Researcher: The target is an RNA-binding S4 domain-containing protein from a candidate division TA06 bacterium: MRLDLFLKTSRLIRKRTFAKKVCDAGLVKVDGQNARPAKEIREGQTISIQTPTRLLEVKVVRIPKGNVSKNDAVSLYQIIKDEYQE

The starting nanobody, numbered sequentially rather than by an antibody scheme, is: QVQLQESGGGLVQAGGSLRLSCAASGSISSDARMGWYRQAPGKQRELVAAIDSSGKTNYANSVKGRFTISRDNAANTVYLQMNSLKPEDTAVYYCNVSQDGSIFDSEDYWGQGTQVTVSS

Backbone model:
Amino acid sequence: MRLDLFLKTSRLIRKRTFAKKVCDAGLVKVDGQNARPAKEIREGQTISIQTPTRLLEVKVVRIPKGNVSKNDAVSLYQIIKDEYQE
Amino acid sequence: QVQLQESGGGLVQAGGSLRLSCAASGSISSDARMGWYRQAPGKQRELVAAIDSSGKTNYANSVKGRFTISRDNAANTVYLQMNSLKPEDTAVYYCNVSQDGSIFDSEDYWGQGTQVTVSS
């Protein structure tokens, strides 16, 4: 699954267009390396999103094969770290 | 707009227990995610526990097995049961409500914080 689609499907970021912008701005890493919106995401990888005010790190738990309900979206990842800067 | 009122903080000795409560008032989305963050002096505010509208939970690794988050949807209240407290749990604990359940582009609300101090 593409990184930008995973960010939207998991509801880490609501809009796919915003997920793509965040990736293009260099704010998203997969396993410690900057990742393009089209990066293929796999189970067990770590996604980090670093903004000026927040650091979020998640582990990918499951890649969905179909549609995901709002209630199931949180099952796709485990939060490793969620920190507010300043 | 959402207003949050925290309670239950205080001074407790190591190995003890505390229960934090946070009552949310105002326009609370049925999809709201509720949680607890904490901030020790000189450290960043970090996630402790979160619970979504379906009751699914997420815990920081440092508190798993010791802390339990729960919510009462009818009362719009979130709880944090803290057992086996350690001095490193000493922090100001903040209640958080995130409308619509997304992480980065949701509207977040914060309480004033309640001090938890764990003495050895």

Where does it sit?

Modeller: Its CDR3 lies along target residues R11 to R14, with binder F104 against the target's I13, I49, T51, R54 and L56. CDR1 and CDR2 reach target K70 and N71, and the framework covers I79 to Q85. Every structure and binding effect here is a computed prediction, not a measurement.

Researcher: What does R33L/D105L do?

Modeller: Binder R33, in CDR1, grazes target Y77 and I79, while D105, in CDR3, contacts F18 and hydrogen-bonds to R14's backbone. The mutant is predicted to bind worse. L105 keeps F18 but cannot make that bond, and L33 only brushes V74. Either could be responsible.

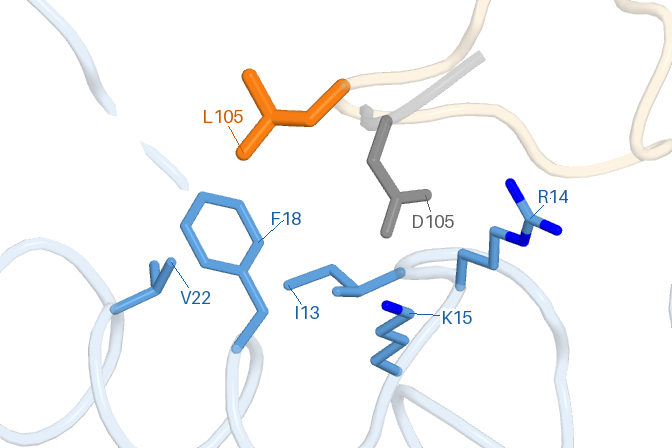
D105L near target R14 and F18, with the old side chain gray, the new one orange and target residues blue. The close-ups each come from a single predicted structure, whose polar contacts are dashed; the text counts only contacts that most of the models share.

Researcher: And K56S, in CDR2?

Modeller: The lysine forms a salt bridge with target D72 and a hydrogen bond to N71's backbone. Predicted affinity hardly moves. Serine makes no lasting contact, so those links seem dispensable.

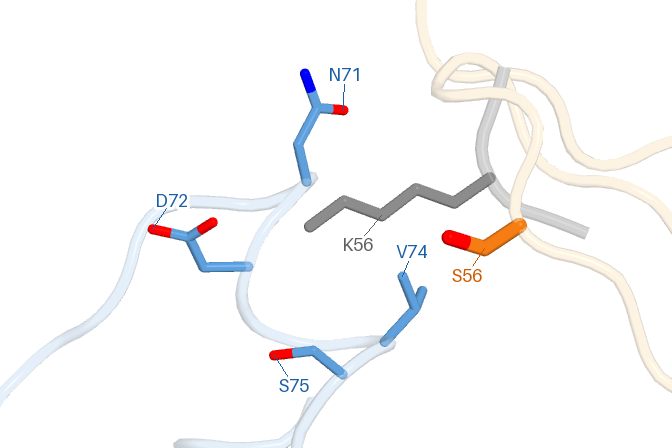
K56S beside target N71 and D72.

Researcher: What about D31L/K56S?

Modeller: This also replaces a CDR1 aspartate that pairs with target K70. The mutant is about as likely to bind, by the model. L31 rests against K70 and N71, and S56 again makes no lasting contact. Neither salt bridge appears essential, so the starting sequence remains the working design.

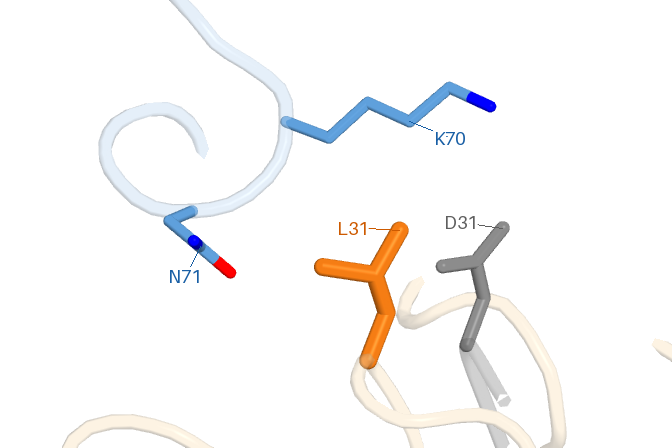
D31L beside target K70 and N71.

Researcher: What happens with I103V, in CDR3?

Modeller: The isoleucine touches target L12 and L56, and its backbone bonds to R11 and R54. Predicted affinity increases greatly, and this becomes the working design. Valine keeps those contacts and adds a backbone bond to L12, while binder F104 and D105 gain backbone bonds to target R54 and R14. Losing a methyl group probably lets the loop settle closer.

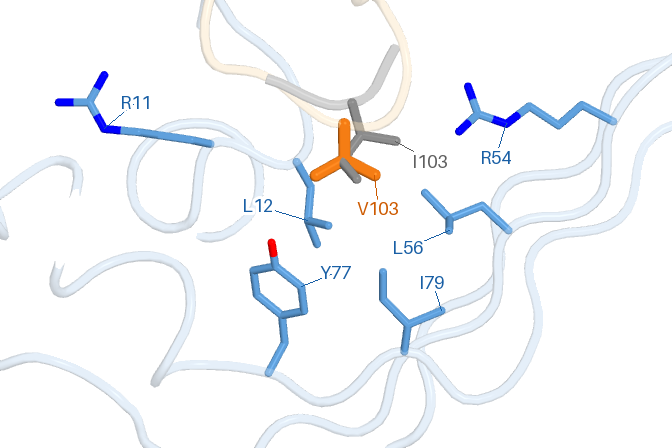
I103V among target R11, L12, R54 and L56.

Researcher: How does D105E fare?

Modeller: The aspartate now touches target I13 and F18 and bonds to R14 through both side chain and backbone. The mutation is predicted to weaken binding. Glutamate stays by R14 but loses the side-chain bond and the I13 and F18 contacts, perhaps because it is too long for this spot.

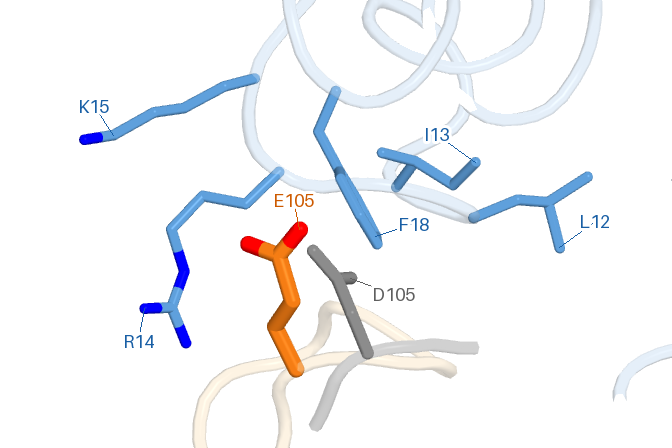
D105E near target I13, R14 and F18.

Researcher: And the same exchange at D100E?

Modeller: This CDR3 aspartate forms a salt bridge with target R14. The mutant is far less likely to bind, by the model. Glutamate keeps the bridge, so the contacts do not explain the drop.

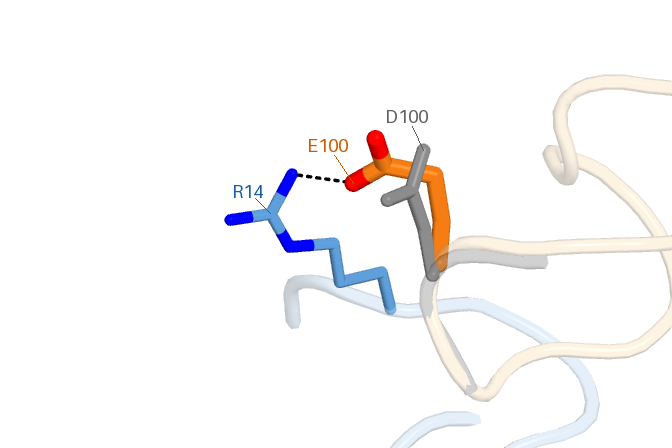
D100E beside target R14.

Researcher: What does G101W do next door?

Modeller: The glycine only skims target R11. Tryptophan is predicted to diminish binding. It reaches target L12, R54 and L56, but binder V103 loses its backbone bond to R11, and F104 its bond to L12. The large ring seems to displace the loop's backbone pairing.

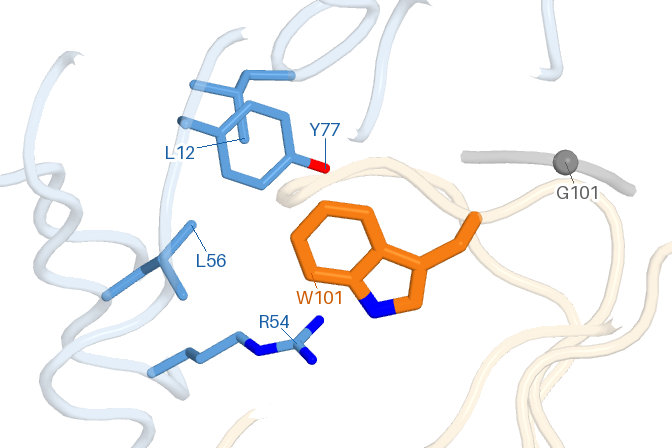
G101W near target L12, R54 and L56, with the old binder laid onto the new pose.

Researcher: What about S53L, in CDR2?

Modeller: The serine lightly touches target N71. Predicted affinity decreases. Leucine finds no stable partner, so it may just leave a greasy group exposed.

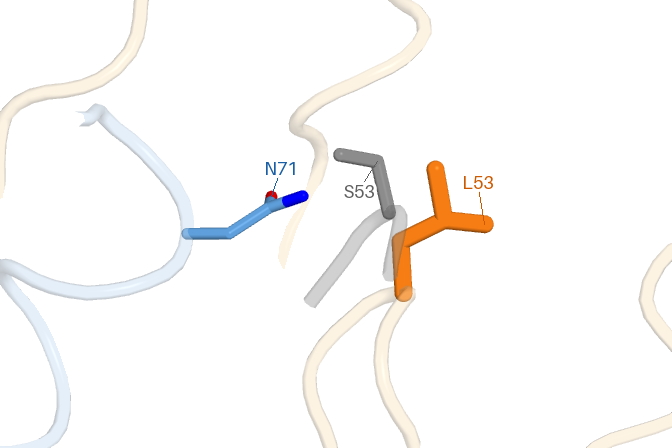
S53L near target N71.

Researcher: And F104Y?

Modeller: The binder's phenylalanine sits among target I13, F18, I49, T51 and L56. Tyrosine is predicted to bind much worse. It hydrogen-bonds to I49's backbone, but its contacts with I13 and F18 disappear, as do those of binder D105. Accommodating a hydroxyl probably shifts the ring in this largely nonpolar pocket.

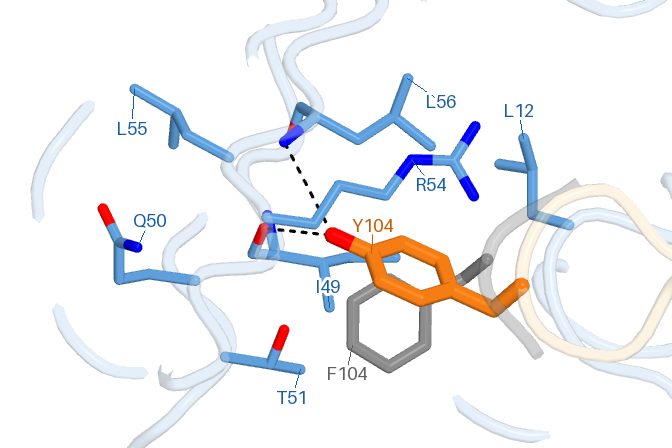
F104Y among target L12, I49, T51, R54 and L56.

Researcher: How about R33Y/V103W?

Modeller: Binder R33 grazes target I79, and V103 lies against L12 and L56 with its backbone paired to the target. The pair is predicted to weaken binding severely. The model cannot place this mutant reliably, so its contacts are unknown. Crowding at 103 is plausible, though R33Y may contribute.

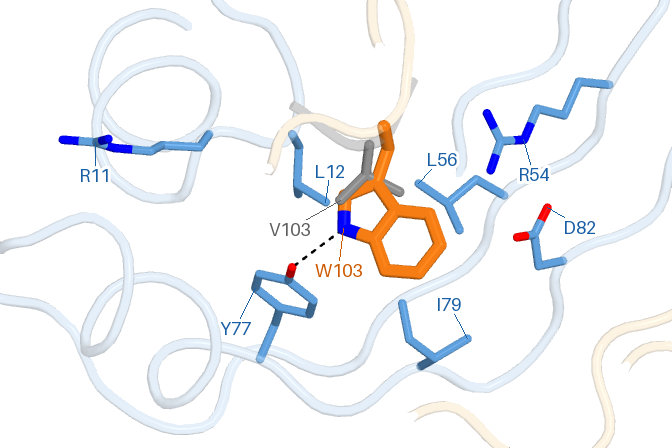
V103W with target R11, L12, R54 and L56.

Researcher: What does N58H/V103I give?

Modeller: N58, in CDR2, touches target I79, and V103 has backbone bonds to R11 and L12. Predicted affinity decreases sharply. Histidine keeps I79, but the restored isoleucine loses those bonds. That mirrors I103V and points to position 103, although a cost from N58H cannot be excluded.

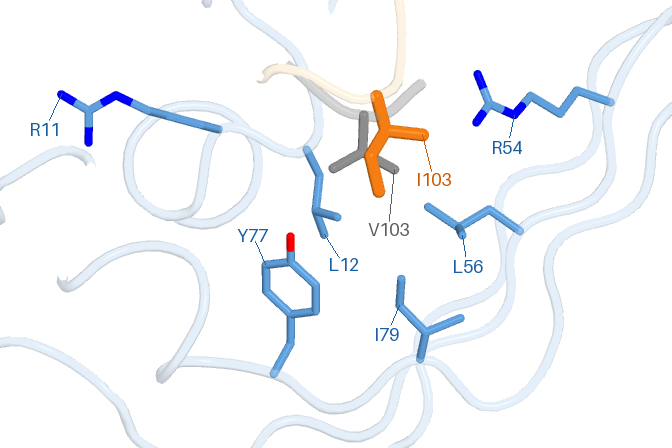
V103I among target R11, L12, R54 and L56.

Researcher: And D52I/D100E?

Modeller: D52, in CDR2, just reaches target V74, while D100 pairs with R14. Predicted binding is essentially unchanged. I52 lies against N71 and V74, and E100 touches R14 without a salt bridge. Since D100E alone is so costly in the model, D52I appears to compensate, perhaps by facing V74 with a nonpolar group. The working design still carries only I103V.

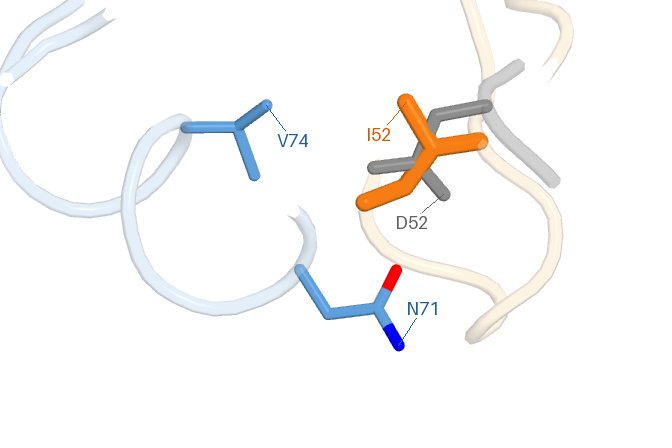
D52I beside target N71 and V74.

Researcher: What about D52F/S98Q?

Modeller: Again D52 has only its faint contact with target V74, and S98, in CDR3, has no consistent partner. The pair is predicted to boost binding, and both join the working design. F52 meets V74 and Y77, while Q98 brushes R54, D82 and Y84. Nonpolar contact at 52 would fit the isoleucine result, but neither mutation appears alone.

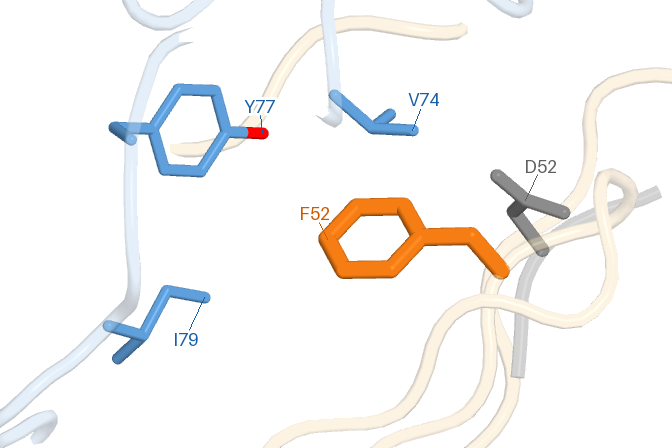
D52F near target V74, Y77 and I79.

Researcher: How does D105L do by itself here?

Modeller: The aspartate touches target I13, R14 and F18 and hydrogen-bonds to R14. This mutant is less likely to bind, by the model. Leucine holds none of those contacts, and binder F52 loses target Y77. A bulky, greasy side chain seems ill suited to 105.

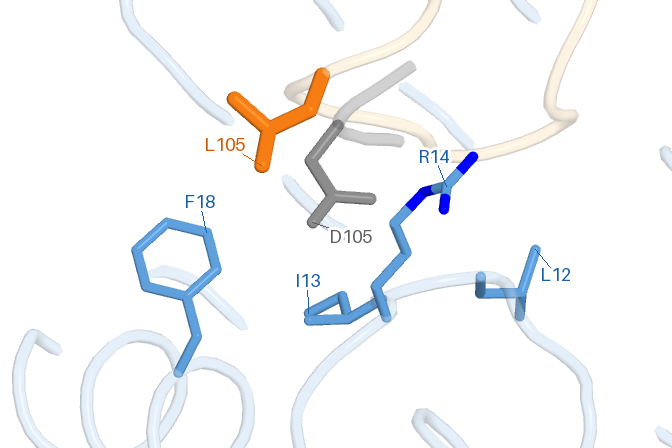
D105L near target I13, R14 and F18.

Researcher: And K56I/G101T?

Modeller: Binder K56 now touches target V74 and bonds to the backbones of V74 and Y77, while G101 skims R11. The mutant is predicted to bind worse. I56 meets V74 and S75 without those bonds, T101 grazes R14 and K70, and binder F104 loses target I13. Given the earlier tolerance of K56S, losing the glycine is a reasonable suspect, but unproven.

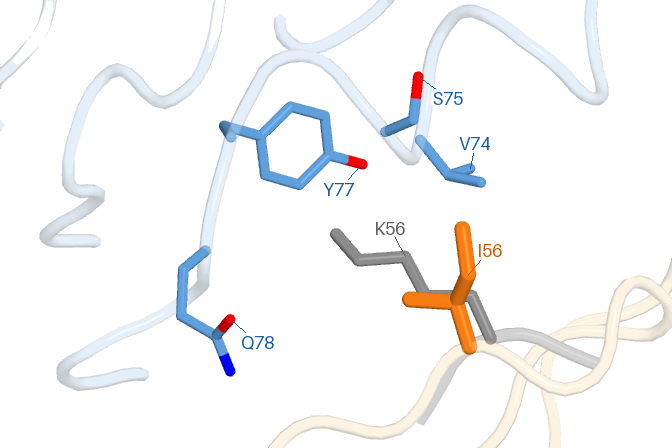
K56I near target V74, S75 and Y77.

Researcher: What does S54E do?

Modeller: This CDR2 serine rests against target N71. Predicted affinity stays about level. Glutamate keeps N71 and reaches V74 but forms no salt bridge, so its charge apparently adds little.

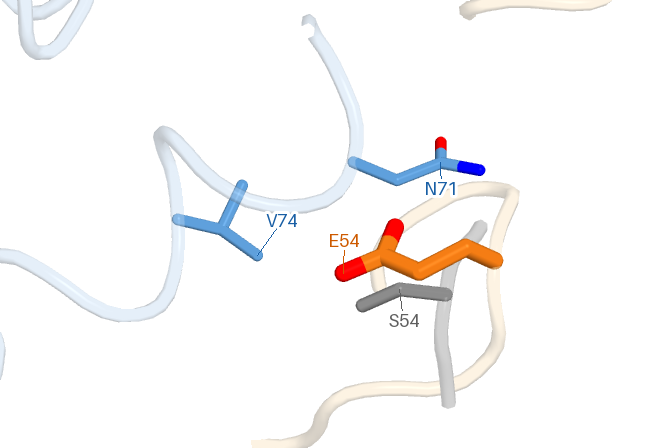
S54E beside target N71 and V74.

Researcher: What about F104I?

Modeller: The ring contacts target I13, F18, I49, T51 and L56, with backbone bonds to L12 and R54. The model finds the mutant about as likely to bind. Isoleucine gives up I13 and F18 but keeps the rest. Tyrosine loses those too, so its penalty more likely comes from its polarity or length. The working design keeps phenylalanine.

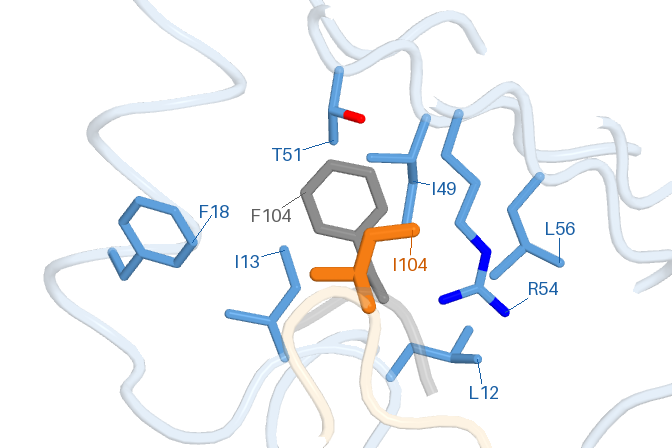
F104I among target I13, F18, I49, T51 and L56.

Researcher: And D105S?

Modeller: The aspartate still lies against target I13, R14 and F18, hydrogen-bonded to R14. Serine is predicted to strengthen binding and enters the working design. It only grazes target R54, but the interface rearranges: binder D31 takes over the R14 salt bridge from D100, and Y37 bonds to target R54. A small polar residue may permit an adjustment that the larger leucine and glutamate do not.

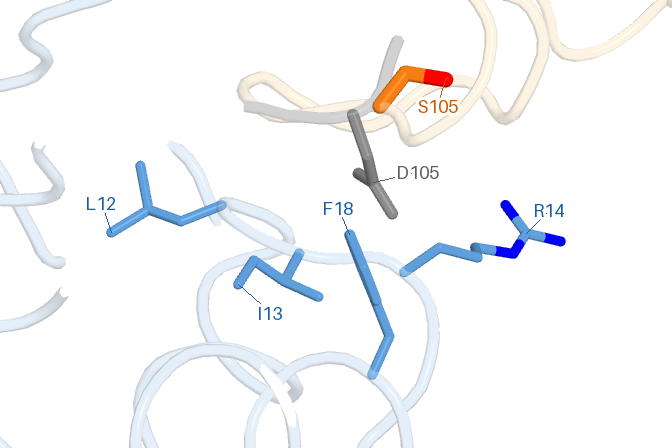
D105S near target I13, R14 and F18.

Researcher: Which design comes out best overall?

Modeller: The one with D52F/S98Q/I103V/D105S, which is predicted to bind far better than the start, with a confidently modelled interface: QVQLQESGGGLVQAGGSLRLSCAASGSISSDARMGWYRQAPGKQRELVAAIFSSGKTNYANSVKGRFTISRDNAANTVYLQMNSLKPEDTAVYYCNVQQDGSVFSSEDYWGQGTQVTVSS

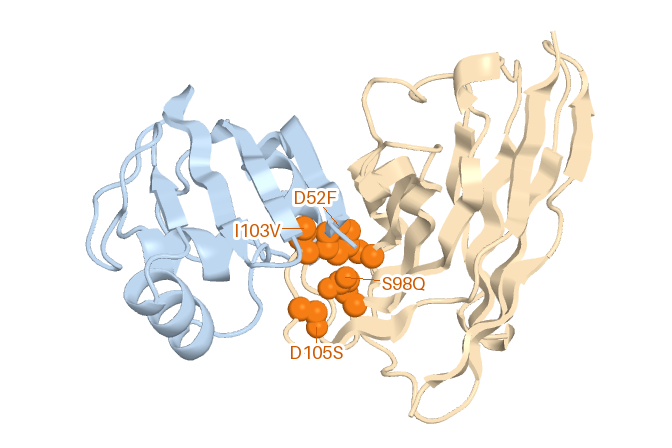
The final complex, with the target pale blue, the binder pale orange and side chains that differ from the start as orange spheres.

Researcher: So what does this target want from a binder?

Modeller: The predictions favor a CDR3 whose backbone pairs closely with target R11 and L12. That goes with valine at binder position 103, against target L12 and L56, and a nonpolar phenylalanine or isoleucine at 104, against I49, T51 and L56. They also favor aspartate at 100, glycine at 101 and a small serine at 105. A hydrophobic residue at 52, facing target V74, looks helpful, as may Q98, which bonds to target Y84 in the final model, though both rest on paired mutations. Binder Y37, R45, L47, D108 and W110 contact the target's I79 to Y84 stretch at both start and finish, but are untested. Positions 31, 54 and 56 tolerate some change. The predictions argue against anything larger than valine at 103, tryptophan at 101, tyrosine at 104, leucine at 53 or 105, and lengthening either CDR3 aspartate, 100 or 105, to glutamate.